# Minibinder mutations at the interface with TsaE

The target was the tRNA threonylcarbamoyladenosine biosynthesis protein TsaE from Bacteria candidate phyla.

Target sequence: MKKSTEKLNIKSQKLNGKAKTKKFFTVSPLETENVAKVLARAVLETQLAKSARVIALVGELGSGKTTFTQGFAKGLGVREKILSPTFILMRRYELKTKNYKLKTRYFYHIDCYRLDNPVKELLYLGFKKILADPGNIVAVEWADRIKRILPKDVLWVHFKNMAENQRSITIE

Starting minibinder sequence: MLEFLDLEDVSSISSGRVKSAKEAFRIFKALAARIGYPTDDVSSVSVYYNKKTKKFLIVPRYKGGEDYYLVTEEEFEKLKREI

Folding the sequences together gives this model.
């Protein structure tokens, strides 16, 4: 069955070298969402954090960033409909995370694609305070546009188109 | 609650840009109609202005979350003319 093959592809792919870099190949939007759900669970189980836990999504249009974010949000327990981020700068979701060691309160989904000066505009919206709060989880699409204000311990998620429905997802 | 830097809440009567909470909600409904987003669960709308960037921030709130829409002055005035 194609879905079991998709899970095996995800589990079997590792980059040679350091264990903290992981690479996944997906052949459907559902597989991409499943990778994101696994990451979301790992993020929720972080035992100690001094600041927001940030994932930075980088890749060309249509490479799977929004699909990944939908799966990630589902993995955090967000039940809100996932809408195209084209016109929304930022969405904040209240999280119910009573069962986790950290009291995680909010998930922020930010899309930098349409911003003229994304660093300046996010700073005016209080982005530094969002990043400083360990109760926050933040996913940033087009995050390379704001790299200079992101913390050094950000998880970078790189997306590449391979074939028509095939994606490469690298988490480092 | 999220604290904004250098943003003025212009959905109060003191600003003159948005005359009431009812008008703020109508402005958001005009935006939502353009982009095809539902408004059924929205309980309130605030509008902020950043004089340094010359942009408005429209913030609808609903159970479990809120959204932040950034629009230019030109886009904002167009929305106001539609209500």
């Amino acid at each position: 069955m194609k879905k079991s093959t998709e899970k095996l592809n995800i589990k079997s792919q590792k980059l040679n070298g350091k264990a903290k870099t992981k690479k996944f190949f997906t052949v459907s939007p559902l597989e991409t969402e499943n990778v994101a759900k696994v990451l979301a669970r790992a993020v929720l189980e972080t035992q100690l954090a001094k600041s927001a836990r940030v994932i930075a999504l980088v890749g060309e249009l249509g490479s799977g960033k929004t699909t990944f974010t939908q799966g990630f949000a589902k993995g955090l327990g967000v039940r809100e409909k996932i809408l195209s981020p084209t016109f929304i700068l930022m969405r904040r979701y209240e999280l119910k995370t009573k069962n986790y060691k950290l009291k995680t309160r909010y998930f922020y989904h930010i899309d930098c694609y349409r911003l003229d000066n994304p660093v300046k505009e996010l700073l005016y919206l209080g982005f530094k305070k969002i990043l400083a709060d360990p109760g926050n989880i933040v996913a940033v699409e087009w995050a390379d546009r704001i790299k200079r204000i992101l913390p050094k311990d950000v998880l970078w998620v790189h997306f590449k188109n391979m074939a028509e429905n095939q994606r490469s997802i690298t988490i480092e | 609650m999220l604290e904004f830097l250098d943003l003025e809440d212009v959905s109060s009567i003191s600003s003159g840009r948005v005359k009431s909470a009812k008008e703020a909600f109508r402005i958001f409904k005009a935006l939502a109609a353009r982009i095809g987003y539902p408004t059924d669960d929205v309980s309130s709308v605030s509008v902020y202005y950043n004089k340094k960037t010359k942009k408005f921030l429209i913030v609808p709130r609903y159970k479990g979350g809120e959204d932040y829409y950034l629009v230019t002055e030109e886009e904002f005035e167009k929305l106001k003319r539609e209500i």

All structures and binding effects were computed and would need experimental confirmation.

## The N-terminal loop and the third strand

Trial 1 introduced Glu3→Gln + Leu7→Phe into the binder's N-terminal loop. Glu3 had formed a salt bridge with target Lys129, while Leu7 grazed target Tyr124 and Leu125. The variant was expected to bind about as tightly as the starting design, which remained the template. Phe7 packed against Tyr124 and Leu125 and the salt bridge disappeared, suggesting minor or offsetting effects.

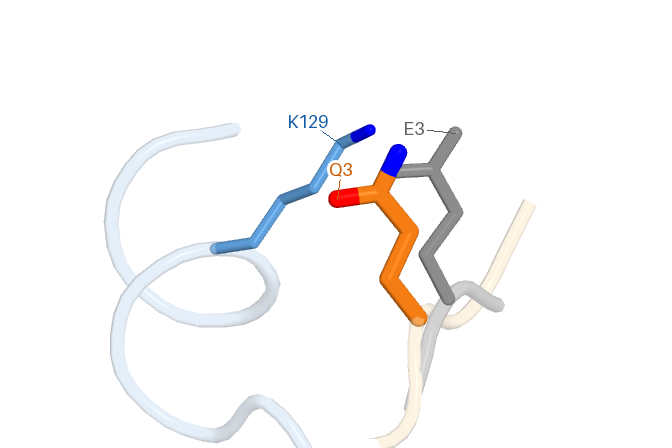
Glu3→Gln beside target Lys129, with the old side chain gray, the new one orange and target residues blue. Throughout, dashed lines are the polar contacts of just the one model drawn; the text follows the consensus of the predictions, so the two can differ.

Trial 2 made the loop mutations Tyr37→Ala + Gly64→Asn. Tyr37 had contacted target Leu83, Ser84 and Ile88, and Gly64 shared a backbone hydrogen bond with target Glu94. Together, the mutations tightened predicted binding and entered the template. Asn64 kept its bond and Ala37 made no lasting contact, while binder Leu31, Leu70 and Val71 gained contacts with target Phe87. Removing the tyrosine may have let the binder settle around Phe87, although neither mutation was tested alone.

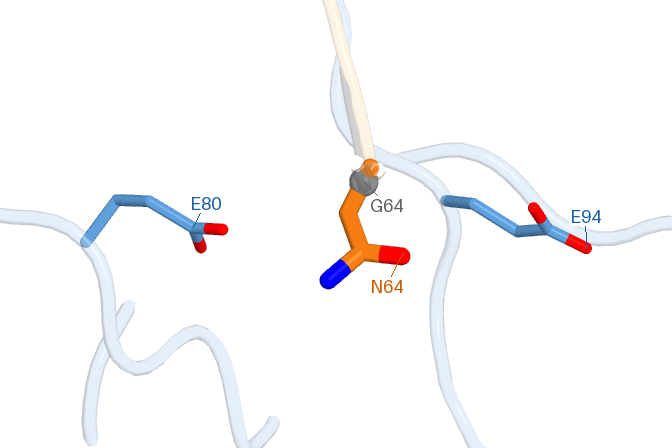
Gly64→Asn with target Glu80 and Glu94.

Trial 3, Glu66→Gln + Glu75→Gln, altered the third strand and second helix, where the glutamates had formed salt bridges with target Arg92 and Arg114, respectively. Computed affinity declined. Gln66 still hydrogen-bonded to Arg92, but Gln75 disengaged, suggesting that at least one arginine favored a negatively charged partner.

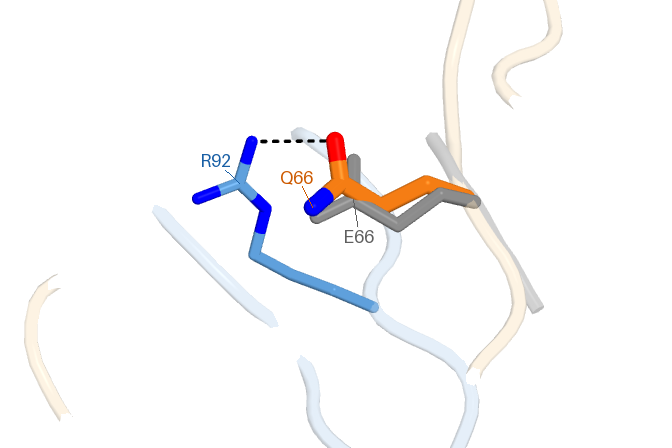
Glu66→Gln with target Arg92.

Trial 4 combined Leu7→Gln + Leu70→His. Leu7 had been peripheral, whereas the backbone of third-strand Leu70 bonded to target Phe87 and Arg114. The modelled hold was far looser than the template's. His70 packed against target Leu89 and Leu115 but lost the Arg114 bond, while binder Gln7 sat free and Leu5 left target Tyr124. Either polar replacement could have unsettled its largely hydrophobic surroundings.

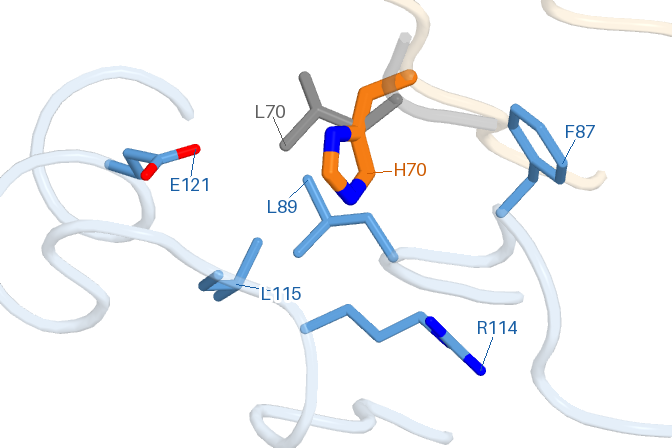
Leu70→His among target Phe87, Leu89, Arg114 and Leu115.

## The first helix and the N-terminal loop

Trial 5 tested Leu2→Met + Leu31→Trp. Leu2 had touched target Tyr108 and Ile130, and first-helix Leu31 lay against target Phe87. The calculations suggested essentially unchanged binding, and the template stayed. Met2 reached target Met90, Leu125 and Ile130, and Trp31 still met Phe87, so both positions apparently tolerated other hydrophobic side chains.

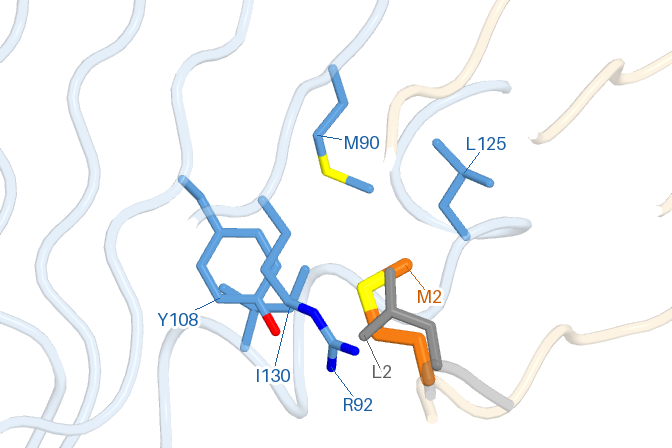
Leu2→Met near target Met90, Tyr108, Leu125 and Ile130.

Trial 6, Phe4→Asn + Ile35→Phe, replaced a loop residue resting on target Leu125 and a first-helix residue spanning target Pro85, Thr86 and Phe87. The variant was expected to bind more weakly than the template. Asn4 hydrogen-bonded to the backbone of target Tyr124, binder Leu5 lost its bond there, and Phe35 kept only Phe87. Poorer hydrophobic fit at either site was a plausible cause.

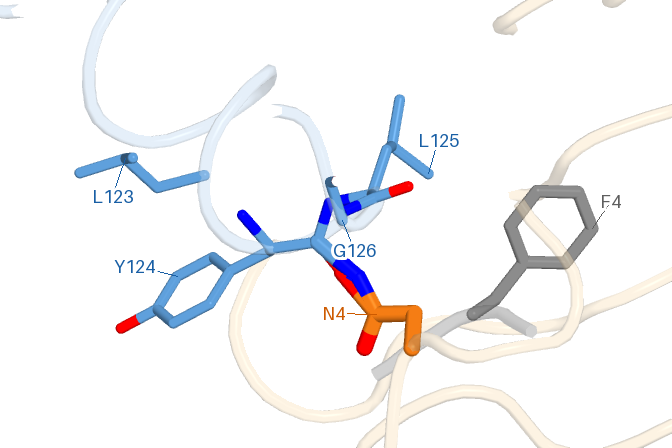
Phe4→Asn beside target Leu123, Tyr124, Leu125 and Gly126.

## The paired strands and neighboring loops

Trial 7 placed Glu66→Lys + Leu70→Met in the third strand, where Glu66 had paired with target Arg92 and Leu70 had bonded to target Phe87 and Arg114. The mutations loosened predicted binding. Met70 retained its backbone bonds, but Lys66 lost contact and the binder shifted. Repulsion between Lys66 and Arg92 was a likely contributor, though its effect was not isolated.

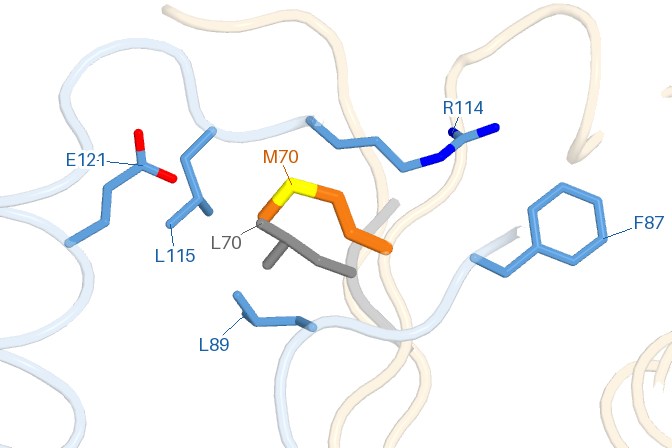
Leu70→Met among target Phe87, Leu89, Arg114 and Leu115.

Trial 8 made Gly65→His + Asp67→Glu in the same strand. Gly65 had only brushed target Arg92 and Tyr93, while Asp67 touched target Ile88 and formed a salt bridge with target Arg91. Computed affinity improved, and the variant became the template. His65 packed against target Glu80 and Tyr93, and Glu67 preserved the bridge. The pair probably helped by adding contact surface while keeping complementary charge.

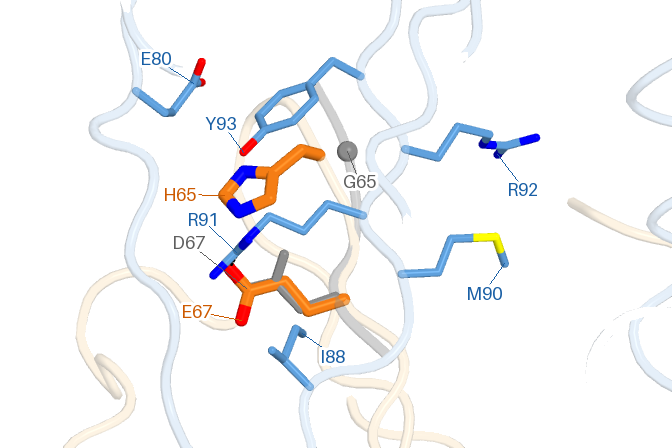
Gly65→His + Asp67→Glu with target Glu80, Ile88, Arg91 and Tyr93.

Trial 9, Glu3→Lys + Leu70→Ala, changed the salt-bridge partner of target Lys129 and the backbone partner of target Phe87. The modelled hold was neither appreciably firmer nor looser, and neither mutation was kept. Lys3 disengaged, while Ala70 maintained the backbone bond. This suggested that the Lys129 bridge was dispensable and that position 70 contributed mainly through its main chain.

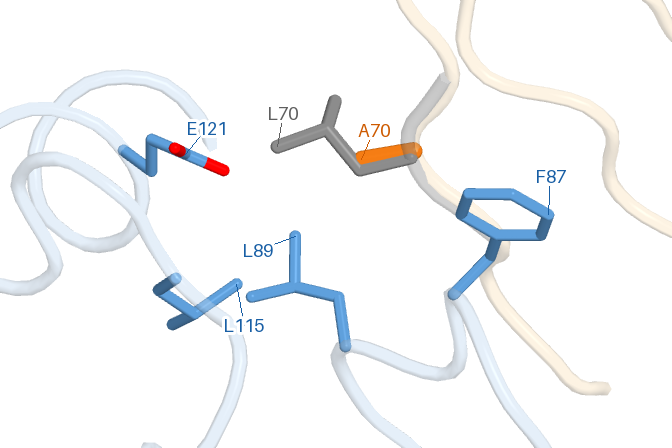
Leu70→Ala with target Phe87, Leu89, Leu115 and Glu121.

Trial 10 introduced Leu2→Tyr + Thr53→Ile in two loops. Leu2 had contacted target Tyr108 and Ile130, and Thr53 had contacted target Tyr124. The calculations indicated similar binding, leaving the template unchanged. Ile53 spread across target Glu121, Tyr124 and Leu125, but Tyr2 found no stable partner and some contacts with target Phe87 vanished. Gains and losses may have cancelled.

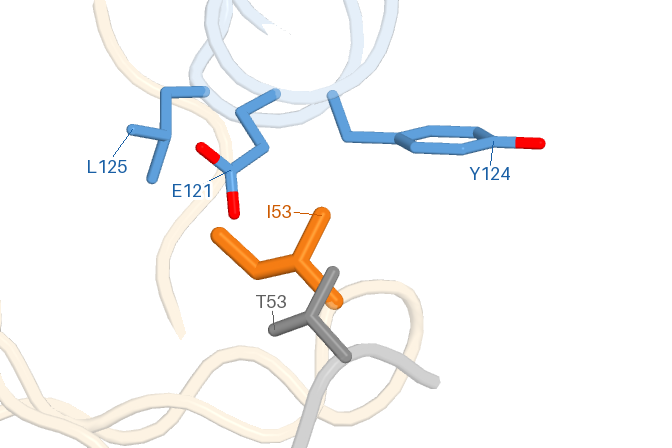
Thr53→Ile with target Glu121, Tyr124 and Leu125.

Trial 11 combined Ile13→Asn + Tyr68→Val. Loop residue Ile13 had no persistent target contact, while third-strand Tyr68 bonded to the backbone of target Leu89 and Met90 and packed against the latter. The mutations tightened predicted binding and were carried forward. Val68 preserved those interactions and Asn13 stayed off the interface, so the contacts did not explain the gain. Valine's preference for β-strands, or a more polar loop, may have helped.

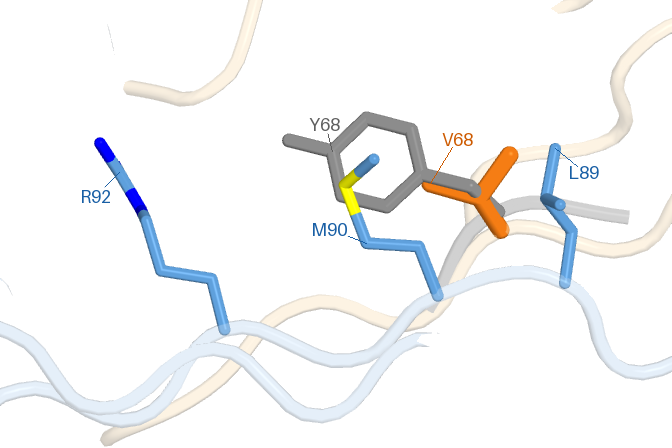
Tyr68→Val with target Leu89, Met90 and Arg92.

## The surfaces around target Phe87 and Leu125

Trial 12 tested Glu67→Asn + Tyr69→Arg in the third strand. Glu67 had formed a salt bridge with target Arg91, and Tyr69 had covered target Pro85, Phe87 and Ile88. Predicted affinity fell steeply. Asn67 exchanged the bridge for a hydrogen bond, Arg69 retained only Ile88, and the binder's first helix lost packing nearby. Losing charge pairing and aromatic packing together probably accounted for the decline.

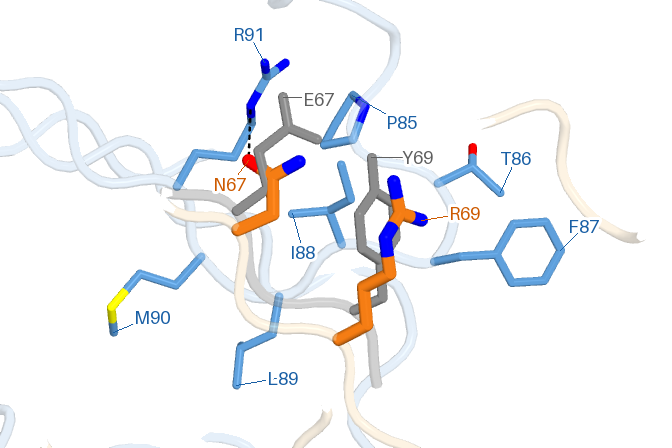
Glu67→Asn + Tyr69→Arg with target Pro85, Phe87, Ile88 and Arg91.

Trial 13, Val10→Tyr + Glu82→Leu, changed a loop residue and a second-helix residue, neither of which had consistently touched the target. The modelled hold was looser than the template's. Tyr10 reached target Leu125 and Leu82 stayed clear, leaving no evident explanation in the contacts.

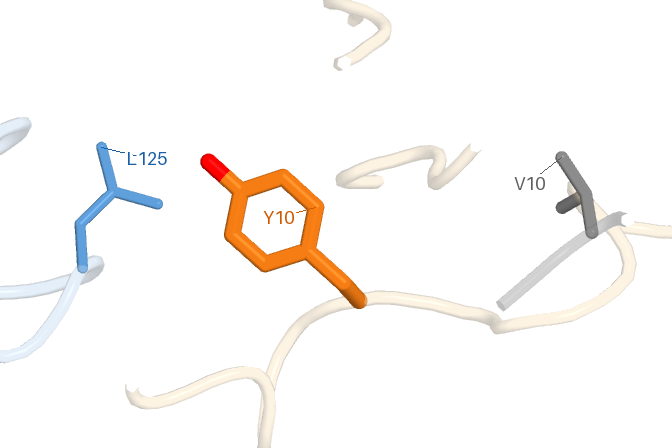
Val10→Tyr near target Leu125, with the old binder superimposed on the new pose.

Trial 14 paired Val10→Tyr + Ile35→Ala. Of the two old residues, only Ile35 had engaged the target, at Pro85 and Phe87. The calculations suggested poorer binding. Ala35 kept those contacts and added a backbone bond to target Thr86, while Tyr10 took the place of binder Phe4 on target Leu125. Either the rearranged loop or the smaller helix side chain could have been responsible.

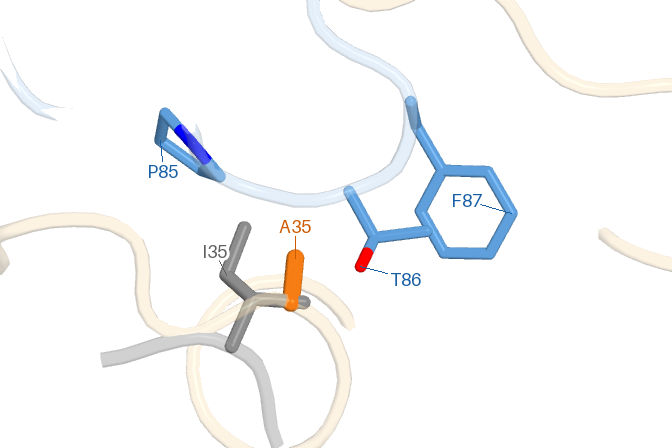
Ile35→Ala with target Pro85, Thr86 and Phe87.

Trial 15 made Glu8→Gly + Val10→Tyr at loop positions that had lacked lasting target contacts. The variant was expected to bind more weakly than the template. Gly8 grazed target Tyr124, and Tyr10 again met target Leu125 as binder Phe4 moved to target Met90 and Arg92. Every Tyr10 variant had fared worse, suggesting that the bulky ring disturbed the loop, although it was never tested alone.

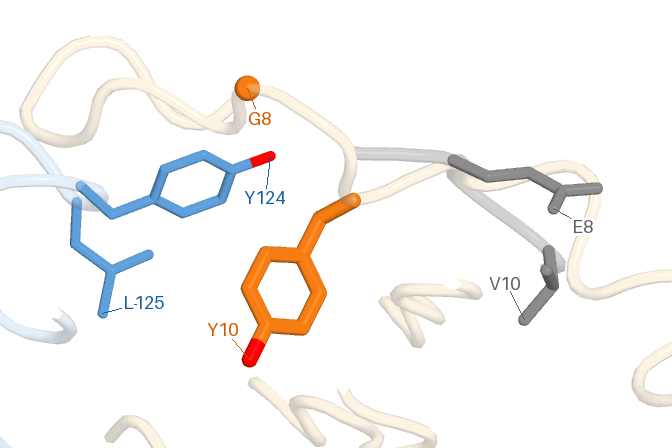
Glu8→Gly + Val10→Tyr near target Tyr124 and Leu125, with the old binder superimposed on the new pose.

Trial 16 introduced Leu31→His + Tyr69→Arg. Both old residues had rested on target Phe87, with Tyr69 also touching target Pro85 and Ile88. The mutations loosened predicted binding. His31 disengaged, Arg69 again kept only Ile88, and binder Asn64 and Leu70 lost backbone bonds to the target. Polar side chains seemed poorly suited to this hydrophobic patch.

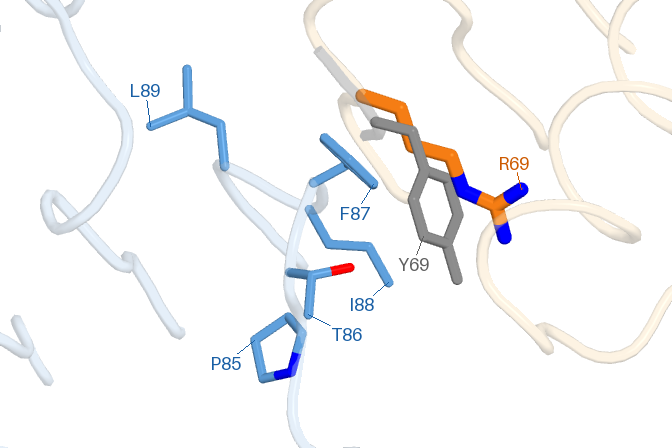
Tyr69→Arg with target Pro85, Phe87 and Ile88.

## The interface as a whole

The best design arose in trial 11 and was predicted to bind far better than the start. It carried Ile13→Asn + Tyr37→Ala + Gly64→Asn + Gly65→His + Asp67→Glu + Tyr68→Val.

Final sequence: MLEFLDLEDVSSNSSGRVKSAKEAFRIFKALAARIGAPTDDVSSVSVYYNKKTKKFLIVPRYKNHEEVYLVTEEEFEKLKREI

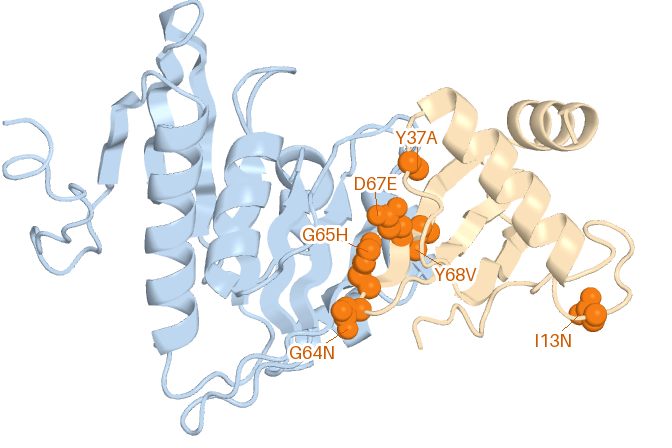
The final complex, with the target pale blue, the binder pale orange and side chains that differ from the start as orange spheres.

The predictions favored a binder whose residues 64 to 70 paired, backbone to backbone, with the target between Phe87 and Glu94. In the best design, binder His65 lay against target Tyr93, and a compact Val68 sufficed against target Met90. Acidic side chains at binder positions 66, 67 and 75 complemented target Arg92, Arg91 and Arg114, while binder Lys55, never varied, paired with target Asp116 and Glu121. Hydrophobic or aromatic side chains at binder positions 31, 35, 69 and 71 surrounded target Phe87, with a small residue at 37, and binder Phe4 covered target Leu125.

The predictions disfavored variants that neutralized or reversed those acidic charges, put polar residues at binder positions 4, 31 or 69, or carried tyrosine at 10, phenylalanine or alanine at 35, or histidine or methionine at 70. Because mutations always came in pairs, each single-position preference remained an inference.